Target, phospholipase A2 AP-PLA2-I from Acanthaster planci: NLYQFGKMVMCLGNLNVLEGLEYNGYGCYCGRGGKGTPLDDTDRCCKQHDECYERATDEMGCWSIETYATTYDYTKSKVSGKCTIKCKLESDYSRFTIRKKCKAFICECDRIGAQCFADKRSTFNRSLISYTKDKC

Starting binder, a nanobody: QLQLVESGGGLVQPGGSLRLSCEASGFTVSGFLMAWYRQAPGKQRELVAAIDIDGETGYADSVKGRFTISRDNAKNTVYLQMNSLRPEDTAIYYCAKEMGPYAHGGFLYWGKGTPVTVSS

Predicted complex (target, then binder):
């Protein structure tokens, strides 16, 4: 779910809660909807993350609400200041778990997106926080 | 029906203190990321403080060491303790409910705001 995604972003990027919120509404693609050319690498991470969720609904048979609300399993570990995120594989879920194909896929979308944010943090532009989407 | 009601604002001298309250109904504050924003006249609304489901907090640099966000789950209320207030803290303060730090914009919900004026 989106809270789990936020925890991945904070861990991988070594961010506090407020810094994590800065991504909400960033640029043209970080947040609801998206159009135009991504404004920078961070915005491109959001576009790619949006596209991953589209694959969940279009290719994996997932419901649109699952991309925001399904609770998946993952591990988070931090050793010597380095965060590692590992999503639970579909095959490792209990046979009684419903929708485990979607849980595993959406978890990977979030992990890859969170890693993308961390990798591109050095070019994060505070002037793009809460960007006016009409300019896109 | 969701509702956030801010209170505790008012007029205060520089160096003074205020405690803002945000009482929620229609949902449980401990289940969400809760935040305080503020907006001064002619300025963009800015994030001031946040507290997540696990109780971890974050603050804007301009308020670190002076403001403290907290919650009381029994009262379903989020607080912003504001100490050592300065004239530049003058703004309308808003409580917000968020689904998560990276939620799409459709998950943000605001209260009505409570005005704070810091002047001699």
């Amino acid at each position: 779910n989106l809270y789990q995604f936020g925890k991945m972003v904070m861990c991988l990027g070594n961010l506090n809660v407020l810094e994590g919120l800065e991504y909400n509404g960033y640029g043209c693609y970080c947040g609801r909807g998206g159009k135009g050319t991504p404004l920078d690498d961070t915005d491109r991470c959001c576009k790619q993350h949006d596209e991953c969720y589209e694959r969940a609904t279009d290719e994996m048979g997932c419901w649109s609400i699952e991309t925001y609300a399904t609770t998946y399993d993952y591990t988070k570990s931090k050793v010597s200041g380095k965060c590692t995120i590992k999503c639970k594989l579909e095959s490792d879920y209990s046979r009684f778990t419903i929708r485990k194909k979607c849980k595993a896929f959406i978890c990977e979308c979030d992990r890859i997106g969170a890693q993308c944010f961390a990798d591109k943090r050095s070019t994060f532009n505070r002037s793009l926080i809460s960007y006016t989407k009409d300019k896109c | 029906q969701l509702q956030l009601v801010e209170s505790g604002g008012g007029l205060v001298q520089p160096g003074g203190s205020l405690r803002l309250s945000c009482e929620a109904s229609g949902f449980t504050v401990s289940g969400f990321l809760m935040a305080w924003y503020r907006q001064a006249p002619g300025k963009q609304r800015e994030l001031v403080a946040a507290i997540d489901i696990d109780g971890e907090t974050g603050y804007a640099d301009s308020v670190k060491g002076r403001f403290t966000i907290s919650r009381d789950n029994a009262k379903n209320t989020v607080y912003l303790q504001m100490n050592s207030l300065r004239p530049e803290d003058t703004a309308i303060y808003y409580c917000a409910k968020e689904m998560g730090p990276y939620a799409h914009g459709g998950f943000l919900y605001w209260g009505k705001g409570t005005p704070v004026t810091v002047s001699s």

The site is a largely hydrophobic helical surface, including target Y3, F5, M10, V17, L21, Y23 and F117, with charged K7 and loop residues N24, G25 and R32 alongside. Numbering is sequential along each chain, not by an antibody scheme. All structures and outcomes are computed: each verdict comes from a modelled interface rather than an experiment. Each mutant is compared with the template, the best design so far.

## Mutant 1: D54→L, Y102→D

Binder D54 hydrogen-bonds to target Y3 and forms a salt bridge with K7, while binder Y102 rests against target F5 and G6. Replacing both is predicted to be deleterious. The model cannot place this mutant reliably; plausibly, leucine forfeits the charge pair and aspartate suits the hydrophobic surface poorly.

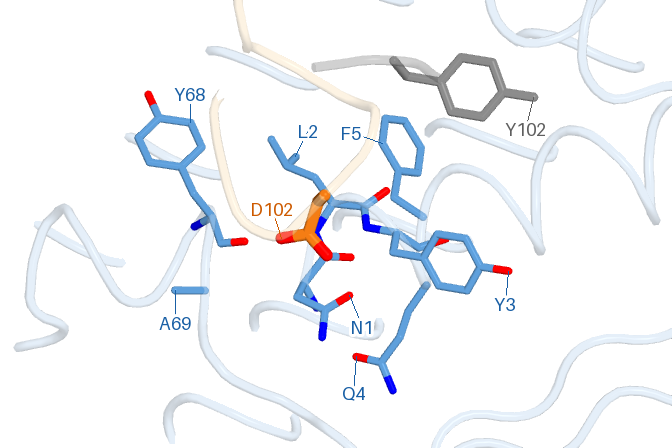
Y102→D overlaid on the template's pose, with the old side chain gray, the new one orange and target residues, including L2, Y3 and F5, blue. Here and below, any dashes link polar atoms that lie close in one sampled model; a bond that most other predictions lack is treated as absent in the text.

## Mutant 2: Y59→F, F107→T

Binder Y59 grazes target L18, and F107 has no stable partner. The predicted effect is neutral, so the template stays. F59 and T107 are just as peripheral, which probably explains the tolerance.

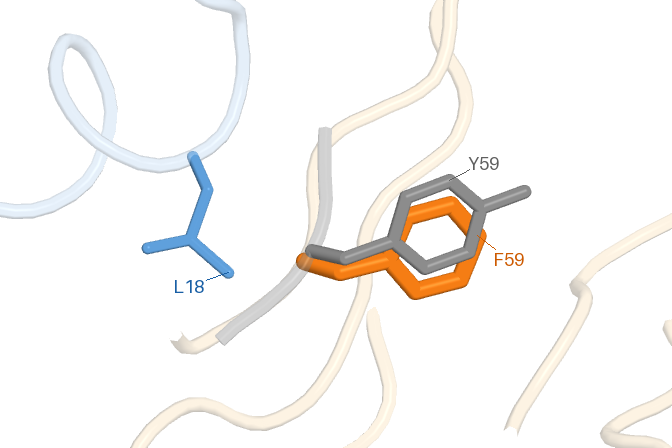
Y59→F beside target L18.

## Mutant 3: P101→F, Y102→F

In the binder's CDR3, P101 contacts target G6, G20 and L21, and Y102 contacts F5 and G6. The pair is predicted to be strongly beneficial, and this mutant becomes the template.

F101 keeps proline's partners and adds target Y3 and M10. F102 sits among target F5, Y23 and F117. The backbones of binder G100 and F102 hydrogen-bond to target N24, which loses its bond to binder E98. Fuller hydrophobic coverage likely helps, though neither replacement can be credited alone.

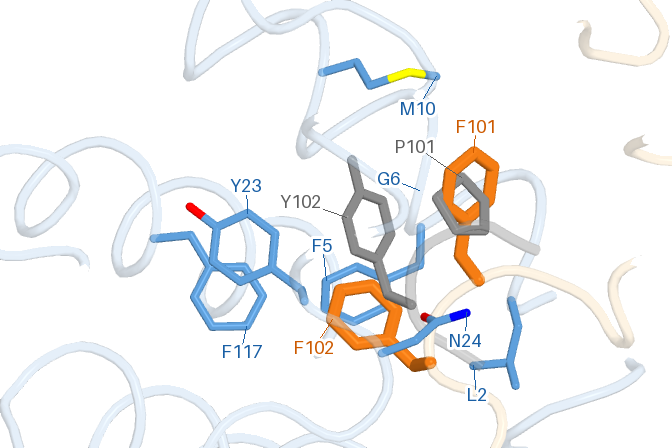
P101→F and Y102→F with target F5, M10, Y23, N24 and F117.

## Mutant 4: L33→W, G100→K, A103→P

Binder L33 leans on target Y3, while G100 bonds through its backbone to target N24, which A103 only brushes. The prediction is strongly deleterious, and no dependable binding arrangement emerges. Added bulk or a distorted CDR3 backbone could be responsible.

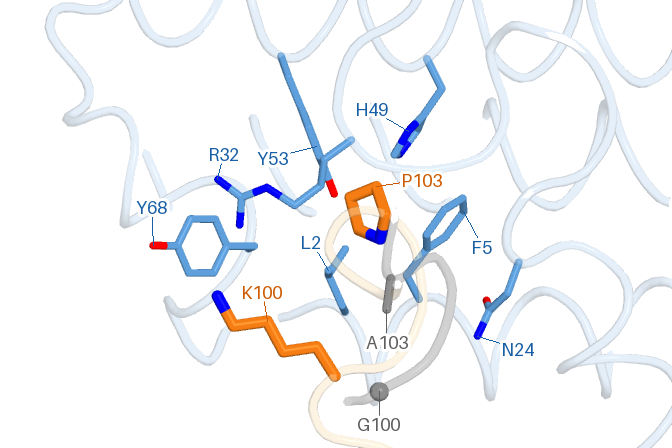
A103→P and G100→K overlaid on the template's pose, near target L2, F5, N24 and R32.

## Mutant 5: L33→Q, I53→V, Y59→F

Binder L33 and I53 both contact target Y3; Y59 skims target N16 and L18. Together, the replacements are predicted to be strongly deleterious. All keep their partners, while binder H104 shifts its hydrogen bond from the target's R32 backbone to H49. These contacts do not explain so large a drop, although polar glutamine may fit its hydrophobic surroundings poorly.

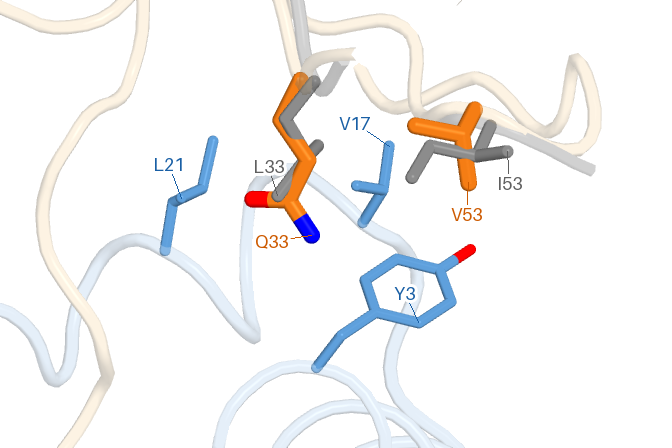
L33→Q and I53→V with target Y3, V17 and L21.

## Mutant 6: L33→V, E98→Y

Binder L33 lies against target Y3, and binder E98 against target L21. This mutant is predicted to be beneficial and takes over as the template.

V33 touches both Y3 and L21, and Y98 retains L21. Binder F101 trades target G20 for V17, and binder H104 bonds to target D50, but the backbone bonds to target N24 disappear. A better fit around L21 may outweigh that loss.

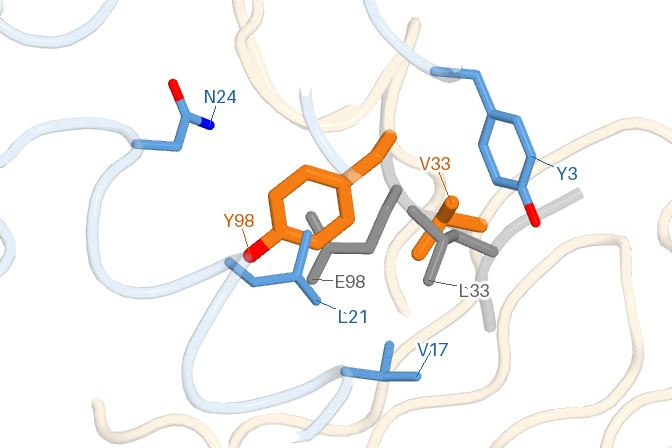
L33→V and E98→Y with target Y3, V17, L21 and N24.

## Mutant 7: G58→V, F102→K

Binder G58 sits at the edge of target N16, V17 and L18, while F102 nestles among target F5, Y23, N24 and F117. A strongly deleterious effect is predicted, with no reliable placement of the binder. Burying a charge among aromatic rings is a likely cost, though V58 may contribute.

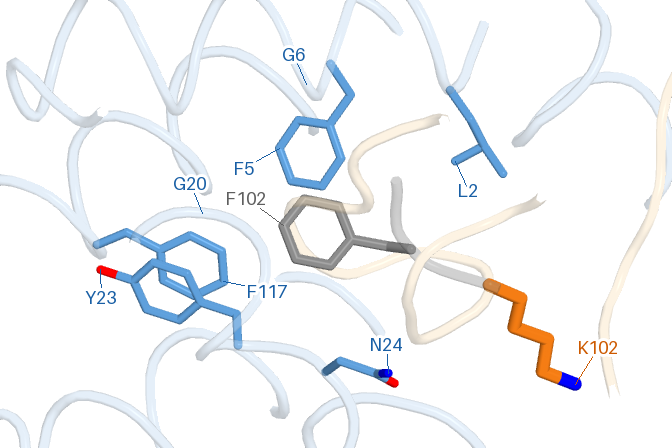
F102→K with target F5, Y23, N24 and F117.

## Mutant 8: Y98→D, G106→W

Binder Y98 rests on target L21, and G106 lightly meets target R32. The combination is predicted to be deleterious. D98 makes only glancing contact with target L21 and N24, as W106 does with N24. Aspartate may be too short to cover L21, and tryptophan adds little in return.

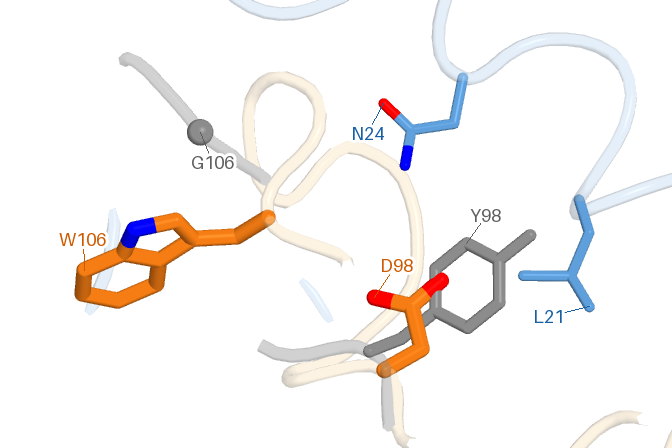
G106→W and Y98→D with target L21 and N24.

## Mutant 9: I53→S, F101→P

Binder I53 contacts target Y3, also through a backbone hydrogen bond, and F101 spans target Y3, G6, M10, V17 and L21. This pair is predicted to be strongly deleterious. S53 still touches and bonds to Y3, but P101 merely brushes target L2 and N24. Losing the ring's broad hydrophobic contact is probably the main cost.

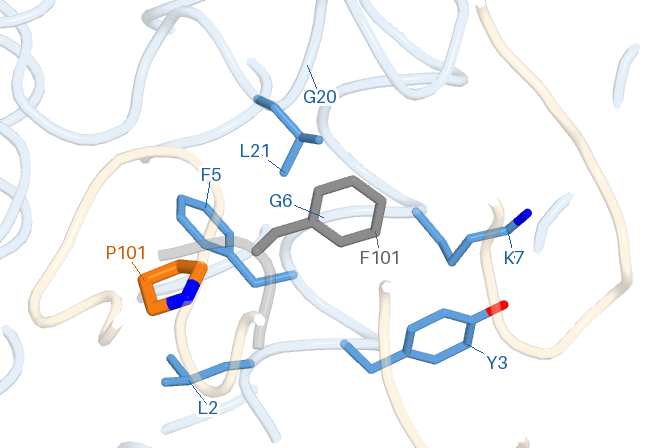
F101→P with target L2, Y3, G6 and L21.

## Mutant 10: Y98→E, G105→P, L108→T

Binder Y98 contacts target L21, G105 grazes target R32, and L108 has no lasting partner. Predicted to be beneficial, all three replacements enter the template.

E98 keeps the L21 contact, and P105 settles against target G25. Binder G100 and F102 regain their backbone bonds to target N24, while H104 loses its bond to target D50. Proline may steady the loop in a suitable shape, but its effect is not isolated.

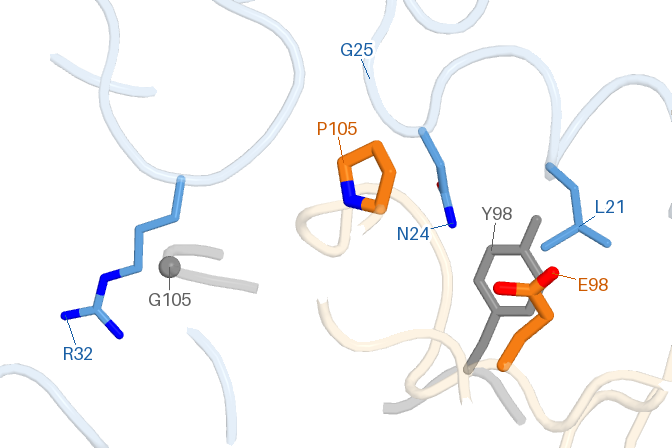
Y98→E and G105→P with target L21, N24, G25 and R32.

## Mutant 11: I53→F, D54→Y, F102→W

Binder I53 and D54 engage target Y3, D54 also pairs with target K7, and F102 contacts target F5, V9, Y23 and F117. The predicted effect is strongly deleterious. F53 and Y54 touch Y3, and W102 extends to target L2, C30, G31 and C46. However, neither binder position 52 nor 54 now forms a salt bridge with K7, and hydrogen bonds to target Y3 and N24 are lost. Extra bulk apparently cannot replace those polar links.

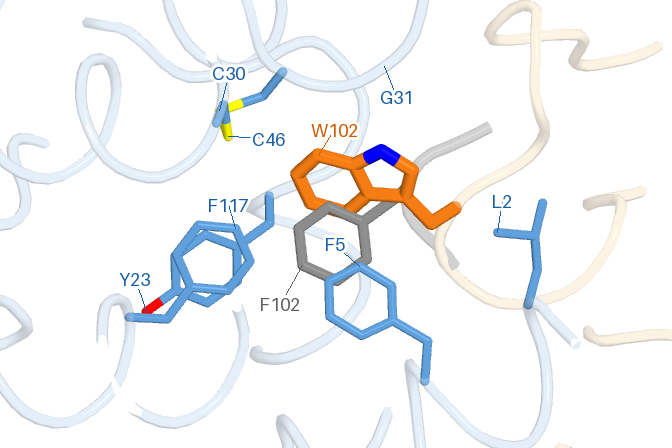
F102→W with target L2, F5, Y23, C30, C46 and F117.

## Mutant 12: E98→F, A103→Q

Binder E98 lies along target L21, and A103 skims target N24 and G25. These replacements are predicted to be deleterious. F98 keeps L21, and the Q103 backbone bonds to N24, but binder G100 and F102 lose their N24 bonds. That loss also accompanies tyrosine at 98 in mutant 6, where other gains may offset it.

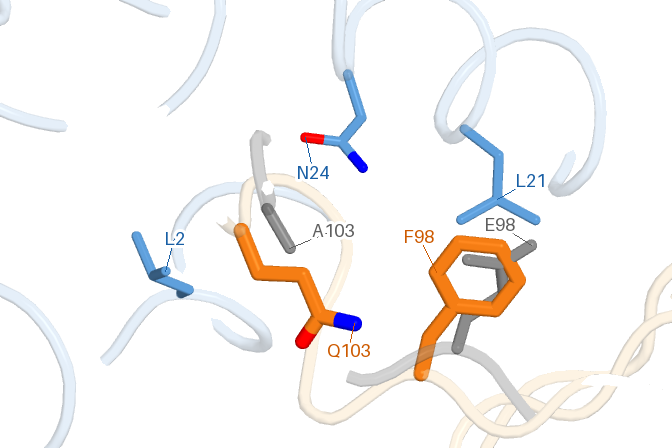
E98→F and A103→Q with target L2, L21 and N24.

## Mutant 13: F101→Y, P105→G

Binder F101 covers target Y3, G6, M10, V17, G20 and L21, and P105 meets target G25. The model predicts a deleterious result. Y101 keeps the same partners, whereas G105 has no stable contact. A looser loop, a hydroxyl in hydrophobic surroundings, or both could explain it.

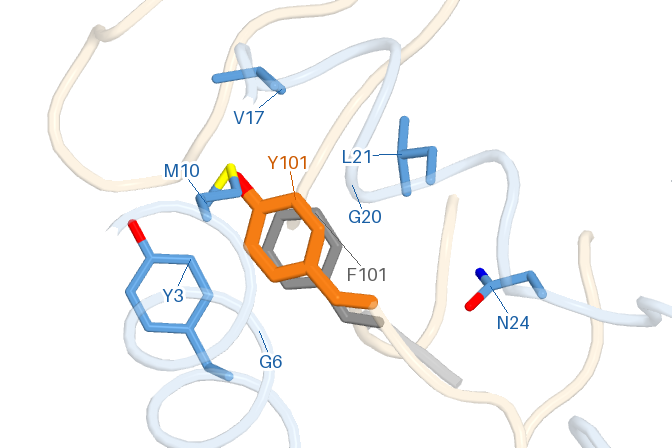
F101→Y with target Y3, G6, M10, V17, G20 and L21.

## Mutant 14: D52→F, F102→Y

Binder D52 touches target Y3 and V17 and pairs with K7; F102 occupies the pocket lined by target F5, V9, Y23 and F117. The mutant is predicted to be strongly deleterious. F52 gains target M10 but gives up the salt bridge. Y102 leaves the pocket and only grazes target N24, C30, G31 and R32, perhaps because its hydroxyl is costly to bury. Either loss could matter.

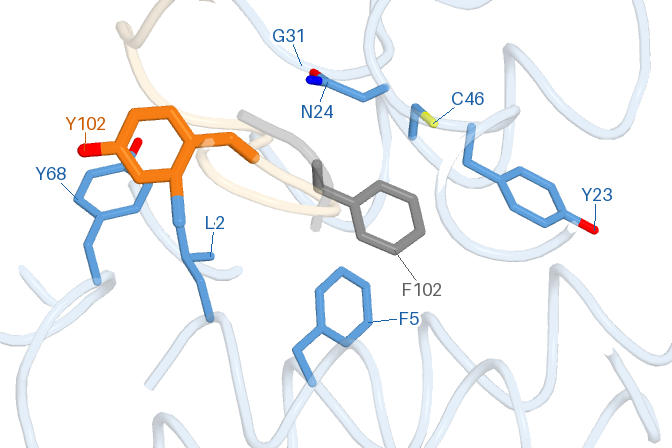
F102→Y with target F5, Y23, N24 and G31.

## Mutant 15: I53→R, T57→S, F102→M

Binder I53 contacts target Y3, T57 brushes target N16 and V17, and F102 fills the aromatic pocket. The set is predicted to be neutral, leaving the template unchanged. R53 and S57 keep the same partners. M102 contacts target F5, Y23, C30 and F117 and preserves the backbone bond to N24, suggesting that a flexible nonpolar chain can stand in for the ring.

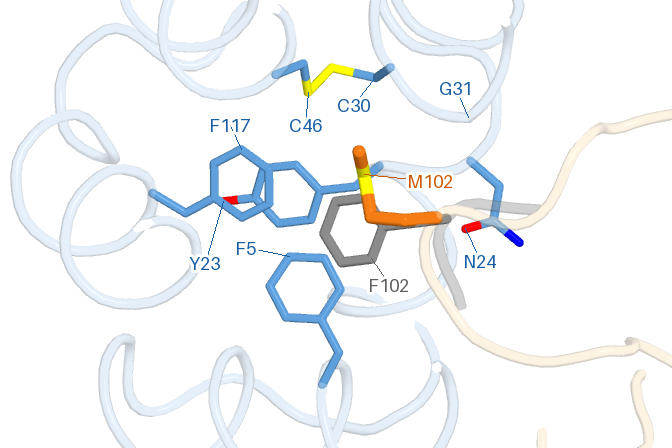
F102→M with target F5, Y23, N24, C30 and F117.

## The overall best design

Mutant 10 ranks highest, carrying L33→V, P101→F, Y102→F, G105→P and L108→T relative to the start. Its predicted interface is far better than the starting one and is modelled with moderate confidence.

Its sequence: QLQLVESGGGLVQPGGSLRLSCEASGFTVSGFVMAWYRQAPGKQRELVAAIDIDGETGYADSVKGRFTISRDNAKNTVYLQMNSLRPEDTAIYYCAKEMGFFAHPGFTYWGKGTPVTVSS

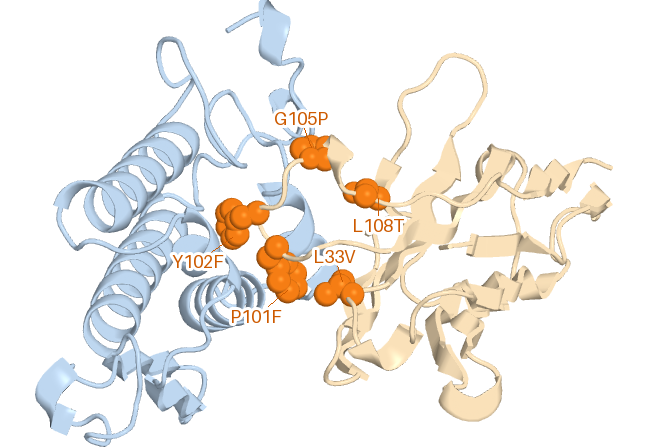
The final complex, with the target pale blue, the binder pale orange and side chains that differ from the start as orange spheres.

## What this target wants

The predictions favor a hydrophobic CDR3 core: phenylalanine at binder 101 across the target's helical face, and phenylalanine, or possibly methionine, at 102 against target F5, Y23 and F117. Around it, they favor binder D52 and D54 paired with target K7, a compact nonpolar residue at 33, and a side chain at 98 long enough to reach target L21. The best design also holds target N24 through the backbones of G100 and F102, and target G25 through P105.

Binder positions 59 and 107 appear tolerant. The predictions disfavor charge or tyrosine at 102, proline at 101, glutamine or tryptophan at 33, and hydrophobic replacements for D52 or D54. Because every mutant combines replacements, these preferences for single positions remain inferences.